Q: What surface does the binder cover on this target, the antitermination protein NusG from a Bacteroidota bacterium?

The target sequence, possibly a single domain, is: MSKEGYKWRVIYTKSRQEKKVAEYLTERGITHYLPTIKTLKQWKDRKKMVEDVLFKSYIFVNLSEKEYYEALTHPGAVKYVSFEGKAASMPDSQMEIIKTTIENKLEFDISNEHFAKGSIVKIANGPLKGTSGEIVSLSGKKKLLIRINEIGYSLLVHLSPAYLQNPD

The starting nanobody is: EVQLVESGGGLVQPGGSLRLSCTTSTSISSIKAVGWYRQAPGKQRELVASIDSDGVTFYADSMKGRFTISRDNARNTVFLEMNNLTTEDTAVYYCNALRAGPDGPNLLYWGQGTQVTVSS

This is the structural model for those sequences.
Amino acid sequence: MSKEGYKWRVIYTKSRQEKKVAEYLTERGITHYLPTIKTLKQWKDRKKMVEDVLFKSYIFVNLSEKEYYEALTHPGAVKYVSFEGKAASMPDSQMEIIKTTIENKLEFDISNEHFAKGSIVKIANGPLKGTSGEIVSLSGKKKLLIRINEIGYSLLVHLSPAYLQNPD
Amino acid sequence: EVQLVESGGGLVQPGGSLRLSCTTSTSISSIKAVGWYRQAPGKQRELVASIDSDGVTFYADSMKGRFTISRDNARNTVFLEMNNLTTEDTAVYYCNALRAGPDGPNLLYWGQGTQVTVSS
Repeated sequence: MSKEGYKWRVIYTKSRQEKKVAEYLTERGITHYLPTIKTLKQWKDRKKMVEDVLFKSYIFVNLSEKEYYEALTHPGAVKYVSFEGKAASMPDSQMEIIKTTIENKLEFDISNEHFAKGSIVKIANGPLKGTSGEIVSLSGKKKLLIRINEIGYSLLVHLSPAYLQNPD
Repeated sequence: EVQLVESGGGLVQPGGSLRLSCTTSTSISSIKAVGWYRQAPGKQRELVASIDSDGVTFYADSMKGRFTISRDNARNTVFLEMNNLTTEDTAVYYCNALRAGPDGPNLLYWGQGTQVTVSS
């Protein structure tokens, strides 16, 4: 959860500068989140484990007013994602769901498709227990839809039916 | 290199208004962001407002509703309109340009500052 006066925002970065911006933010003591995924890649005549950025050209930042201007000083940080002339602000609850989904390695797909509104349901079991989420049916299967409008993507989290059943 | 010239400071009575200008030597459409800072005697320099090349604005909460930042690309000028001024607004006001460059952090360019004094 954010400290008083802090807000989650999104910085759009230059291509392949996401990790360098993250390193800069770490050096400056600015709280941020750059989700990655480990993949095996063919590197000449061997395989190498690499950490690829999950959302290319985007990094999430948790900023005070003092840090707002400072976070953009790295040349790889282009601008804040904005709506209606102001930097977008993400609720803490949305950031927690995103972090929990990725860090607990829940099975999900990333999509840039537009989805019709689903039903809001409280998740009864699993790593997301106690959170409210938007549930959609796709090809007869229920999925948790996590919209990240600031970057134009959604996560489609594969849910066991048991996650939706109230054990109590 | 970006050179910045502030103007528009001066003495004003409480409740009054001033418009500060920051003129840049480089097209402001090519500058990542322009910020207004202020520093009162004995205090740390603080961000007042900023505007980026797309016109996205930010205001510190204590200035919200009283100050307006805007830009005129044709004149390479960023303005800070300050209304309903109080003695707490007395400070040297600096503009700052954040230039997108090929090199690392600290591509910050500062003006010399303009004094704003709010006094009866």

A: It covers a helical stretch including Glu65, Tyr68, Tyr69, Leu72 and Thr73, the loop after it, a strand carrying Lys79, and a further loop around Gly85 and Lys86. Numbering runs sequentially along each chain, with no antibody scheme. All structures and binding outcomes here are computed, not measured. Each variant is compared with its parent, the best design so far.

Q: What happens when the binder's Pro105, in CDR3, goes to Arg?

A: Predicted affinity falls sharply. Pro105 only grazes the target's Thr73 and Pro75, and the variant has no reliable pose. Such light contacts don't explain the loss, though proline's rigid ring may help shape the loop.

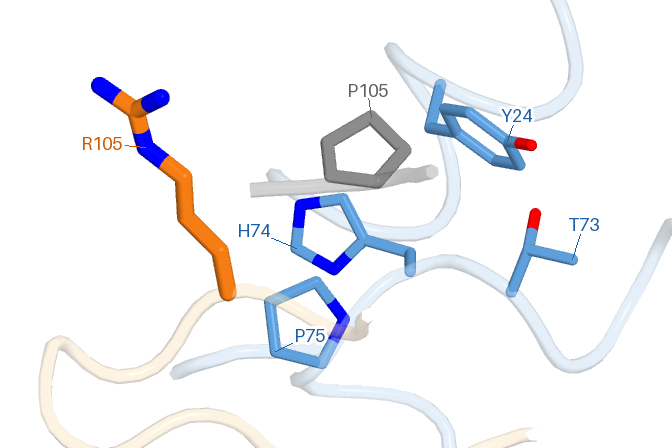
Pro105 to Arg, overlaid on the parent's pose near Thr73, His74 and Pro75, with the old side chain gray, the new one orange and target residues blue. Dashes in these pictures mark polar contacts in a single prediction; only those that persist from model to model count as bonds in the text.

Q: What about Ser50 to Glu and Phe58 to Val in CDR2, with Gly104 to Leu in CDR3?

A: The predicted affinity drops steeply. In the parent, Ser50 rests against the target's Tyr69, Phe58 lies on Glu65 and Tyr68, and Gly104 brushes Pro75. The variant cannot be placed with confidence. Crowding a charge against Tyr69 or removing an aromatic ring could each hurt, but the mutations can't be separated.

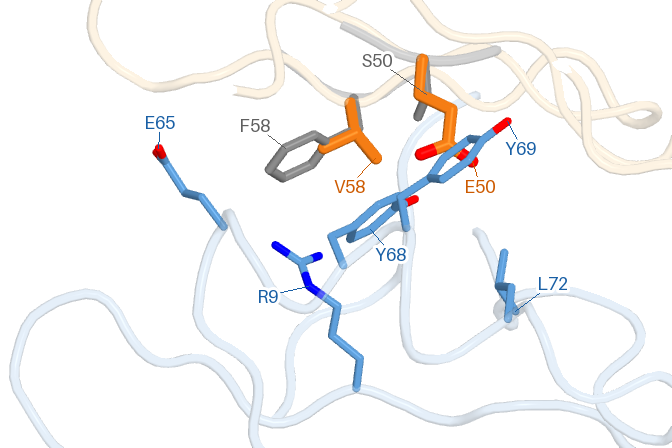
Phe58 to Val and Ser50 to Glu, laid onto the parent's pose beside Glu65, Tyr68 and Tyr69.

Q: How does Lys32 to Met, in CDR1, fare?

A: It brings a large fall in predicted affinity. Lys32 hydrogen-bonds to the target backbone at Leu72, His74 and Ala77, where the helix ends and exposed carbonyls suit a positive group. Methionine has similar reach but no charge or donor, which probably explains why no dependable pose emerges.

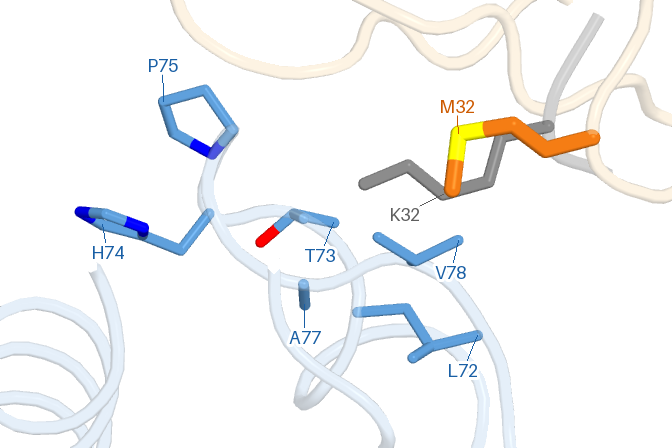
Lys32 to Met, with the target's Leu72, His74 and Ala77.

Q: And Ala33 to Val and Gly35 to Pro in CDR1, plus Leu108 to Trp in CDR3?

A: Predicted affinity falls. Val33 still touches the target's Tyr69 but lacks alanine's backbone hydrogen bond to it, while Pro35 packs where glycine hardly reached. Trp108 trades leucine's packing on Thr73 for a hydrogen bond and also leans on Tyr69.

Elsewhere, the binder's Leu47 gains contact with Tyr68, and Ser50 and Thr57 gain hydrogen bonds to Tyr69 and Ala87. But Tyr37 leaves Tyr69, and Lys32 loses its bonds to Leu72 and His74. The added bulk may shift the binder.

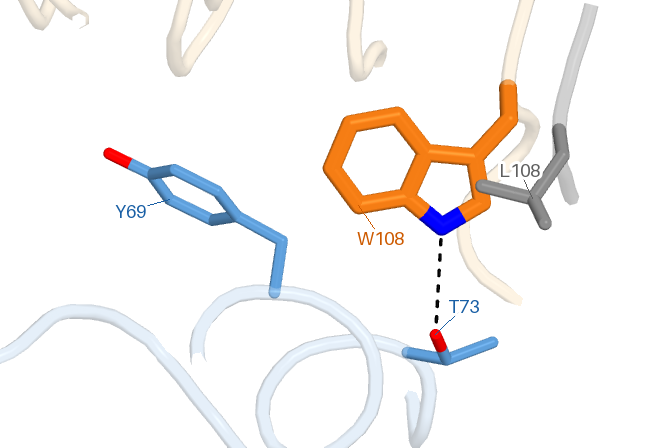
Leu108 to Trp, beside the target's Tyr69 and Thr73.

Q: What does Phe58 to Leu do on its own?

A: Predicted affinity falls a long way, and the pose becomes uncertain. Leucine is still hydrophobic, so the target's Glu65 and Tyr68 seem to need more than that, perhaps the broad, flat face of phenylalanine.

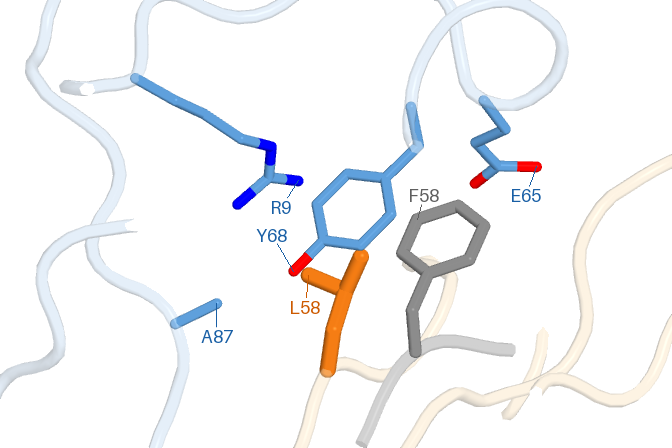
Phe58 to Leu, near the target's Arg9, Glu65 and Tyr68.

Q: Suppose Asp52, in CDR2, becomes Tyr?

A: There is a steep fall in predicted affinity. Asp52 makes only glancing contact with the target's Lys79, and the variant has no trustworthy pose. The ring may not fit, or a negative charge near that lysine may matter more than the contact suggests.

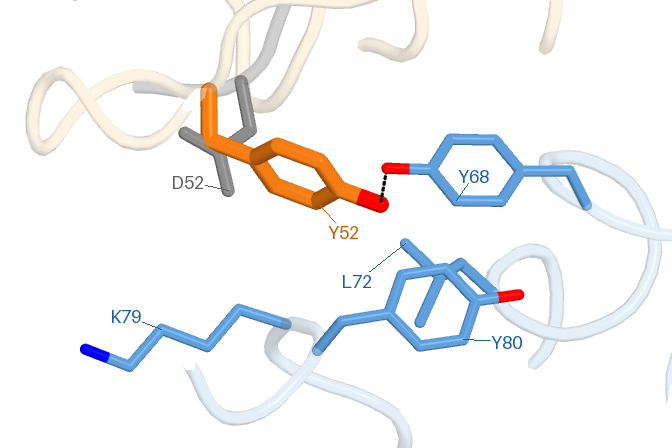
Asp52 to Tyr, with the target's Tyr68, Leu72, Lys79 and Tyr80.

Q: What about Lys32 to Arg?

A: Predicted affinity falls heavily here too, with no secure placement of the binder. Arginine keeps the charge and can donate hydrogen bonds, but its wide, flat tip may not fit where lysine's compact amine meets the backbone of Leu72, His74 and Ala77.

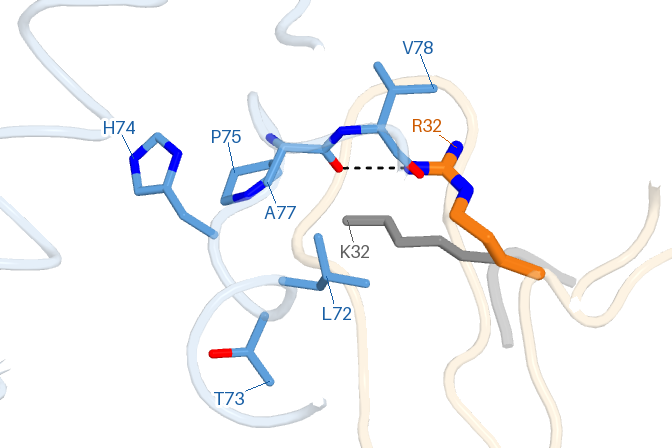
Lys32 to Arg, beside the target's Leu72, His74 and Ala77.

Q: How do Ser29 to Phe in CDR1, Val56 to Thr in CDR2 and Pro105 to Lys in CDR3 work together?

A: They send predicted affinity far down, and leave the pose unresolved. Ser29 has no consistent target contact in the parent. Val56 nestles against the target's Ser82, Gly85 and Lys86, and threonine makes that side chain more polar. Pro105 is also replaced again, so the cause could lie with any of them.

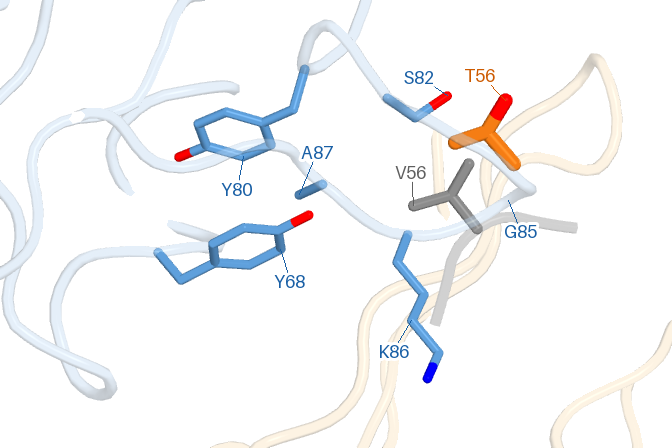
Val56 to Thr, near the target's Ser82, Gly85 and Lys86.

Q: And Phe58 to Thr?

A: Predicted affinity falls sharply, without a credible pose. Small, polar threonine presumably covers little of Glu65 and Tyr68. Like the leucine variant, this suggests a need for a large packing surface.

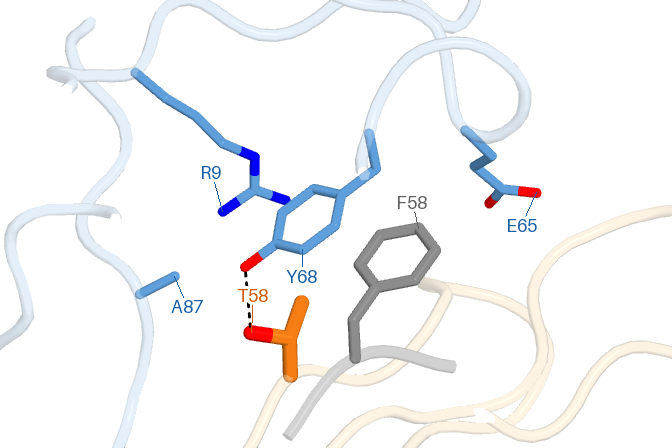
Phe58 to Thr, with the target's Glu65 and Tyr68.

Q: What comes of Lys32 to Tyr?

A: A large drop in predicted affinity, again with the pose in doubt. A neutral hydroxyl on a rigid ring is unlikely to reproduce lysine's bonds to the target backbone. Taken with methionine and arginine, this suggests that both charge and shape matter.

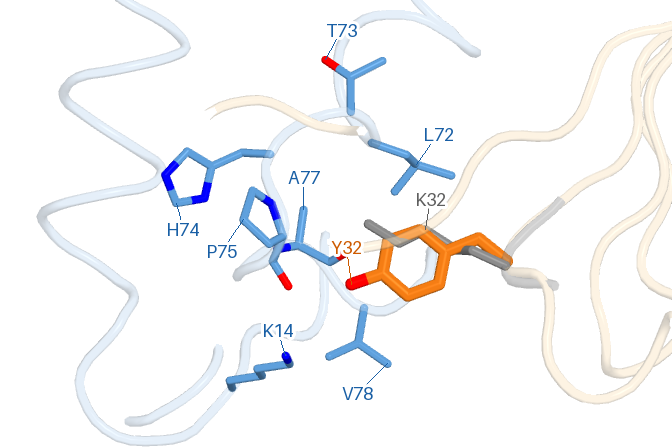
Lys32 to Tyr, superimposed on the parent's pose near Leu72, His74 and Ala77.

Q: What if Asp103, in CDR3, goes to Trp?

A: Predicted affinity falls steeply. Asp103 merely skims the target's Pro75, yet the variant has no convincing pose. The contacts don't account for this, though the loop's shape might change.

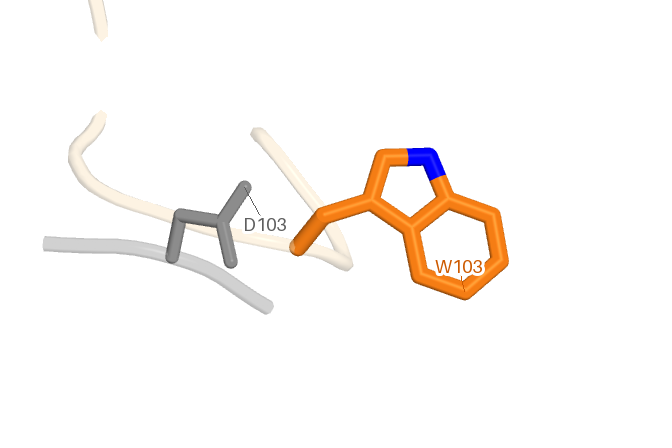
Asp103 to Trp, with no target residue near enough to draw.

Q: What does Ser53 to Ala, in CDR2, do?

A: Predicted affinity rises, and this variant becomes the parent. Neither residue keeps a steady contact with the target, so the interface offers no explanation. Removing the hydroxyl may subtly affect how CDR2 sits.

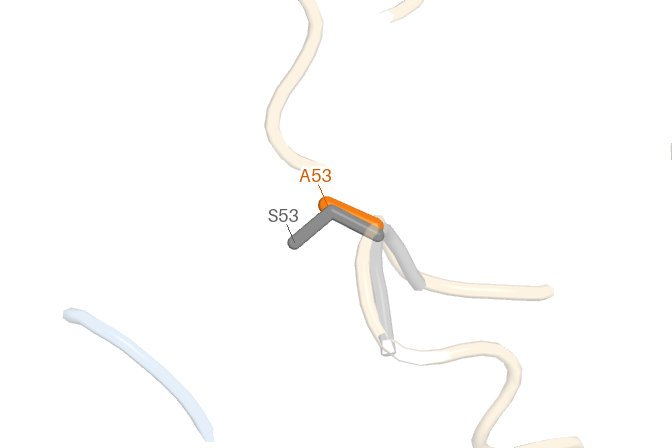
Ser53 to Ala, with no target residue within drawing range.

Q: With Ala53 in place, what about Thr57 to Glu and Phe58 to His in CDR2, and Leu98 to His in CDR3?

A: Predicted affinity falls far below the parent's. Thr57 makes a backbone-to-backbone hydrogen bond with the target's Gly85 and another bond to Lys86, whereas Glu57 hardly touches Gly85. His58 stays on Tyr68 and hydrogen-bonds to Glu65. His98 keeps leucine's packing on Tyr69, Leu72 and Thr73, but swaps a backbone bond to Tyr69 for a bond to Thr73.

The binder's Leu47 also gains contact with Tyr69, while Asp61 loses its backbone bond to Glu65. The new polar contacts apparently fail to repay the losses, though no single mutation can be blamed.

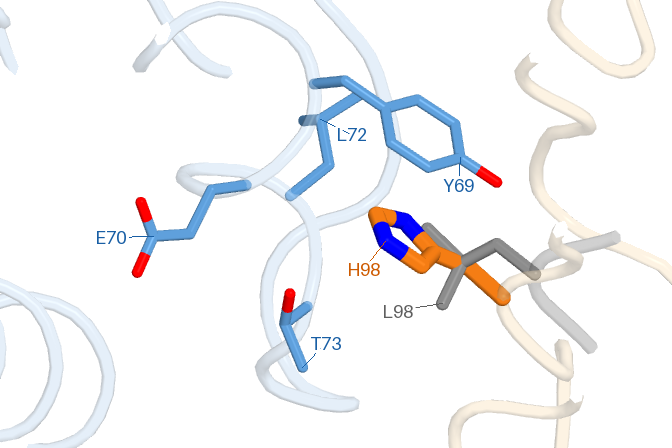
Leu98 to His, among the target's Tyr69, Leu72 and Thr73.

Q: How about Val34 to Met in CDR1, Ala53 to Val in CDR2 and Asn106 to Ser in CDR3?

A: The fall in predicted affinity is large. Met34 makes a backbone hydrogen bond to the target's Tyr69, which valine only brushed, and Val53 has no lasting target contact. Ser106 keeps asparagine's packing on Thr73 and adds a bond between their backbones.

The binder's Leu47, Thr57 and Phe58 gain contacts with Tyr68, Ala87 and Arg9, respectively. However, Ala33 loses its bond to Tyr69, Thr57 its bond to Lys86, and Asp61 its packing on Glu65. Residue 34 usually points into the nanobody's core, so methionine may disturb the fit from within.

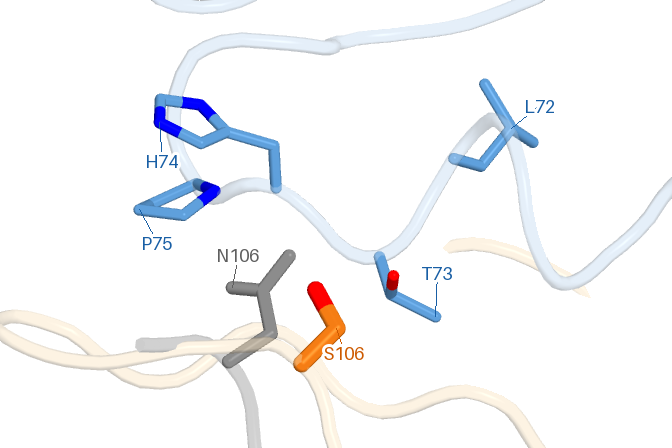
Asn106 to Ser, beside the target's Thr73, His74 and Pro75.

Q: And Gly55 to Ser in CDR2, with Gly104 to Gln and Asn106 to Val in CDR3?

A: Predicted affinity rises, so all these mutations are kept. Ser55, like glycine, just grazes the target's Gly85. Gln104 packs against Pro75, which glycine scarcely reached, while Val106 gives up asparagine's contact with Thr73. Around the target's Tyr69, Leu47 gains packing, Ala33 loses it, and Leu98 loses its backbone bond. Covering Pro75 may help, as may replacing flexible glycines, but no variant isolates either effect.

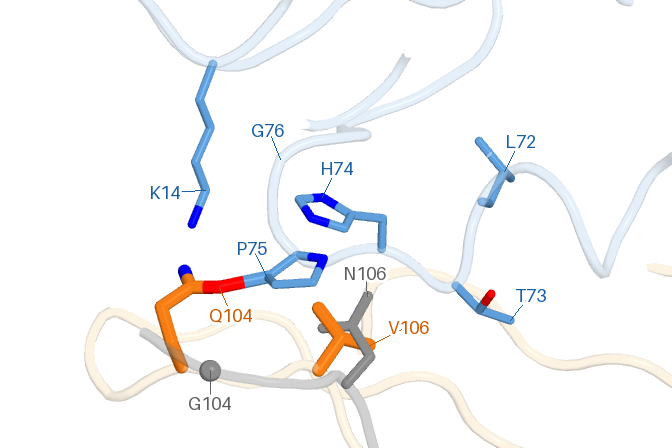
Asn106 to Val and Gly104 to Gln, near the target's Thr73, His74 and Pro75.

Q: Which design is best overall?

A: The one carrying Ser53 to Ala, Gly55 to Ser, Gly104 to Gln and Asn106 to Val. Its predicted affinity is above the starting design's, and its interface is modelled with confidence.

Its sequence is: EVQLVESGGGLVQPGGSLRLSCTTSTSISSIKAVGWYRQAPGKQRELVASIDADSVTFYADSMKGRFTISRDNARNTVFLEMNNLTTEDTAVYYCNALRAGPDQPVLLYWGQGTQVTVSS

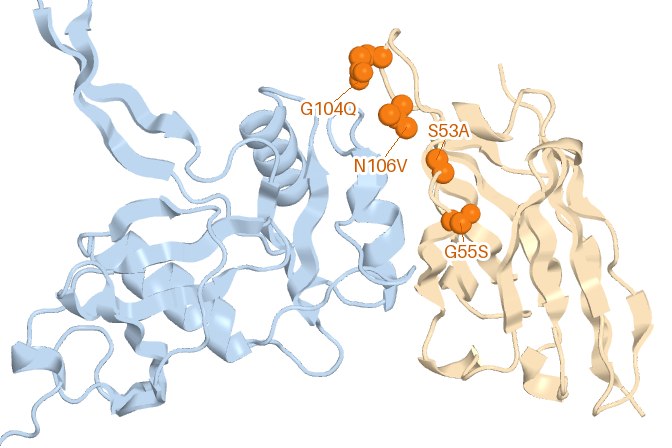
The final complex, with the target pale blue, the binder pale orange and side chains that differ from the start as orange spheres.

Q: What does this target want from a binder?

A: The predictions most clearly favor lysine at binder position 32, bonding to the target backbone at Leu72, His74 and Ala77, and phenylalanine at 58, lying on Glu65 and Tyr68.

The best design also surrounds the target's Tyr69, with small Ala33 and Gly35 offering backbone bonds, Asn96 hydrogen-bonding, and Tyr37, Leu47, Ser50 and Leu98 packing. Acidic Asp54 forms a salt bridge with Lys79, Val56 and Thr57 hold the loop around Gly85, and Leu108 covers Thr73. None of these is tested singly.

The predictions favor alanine at 53 and the combination of Ser55, Gln104 and Val106. They argue against replacing Lys32 or Phe58, even with similar residues, against adding bulk around Tyr69, and against large side chains at 52, 103 or 105, however lightly those positions touch the target.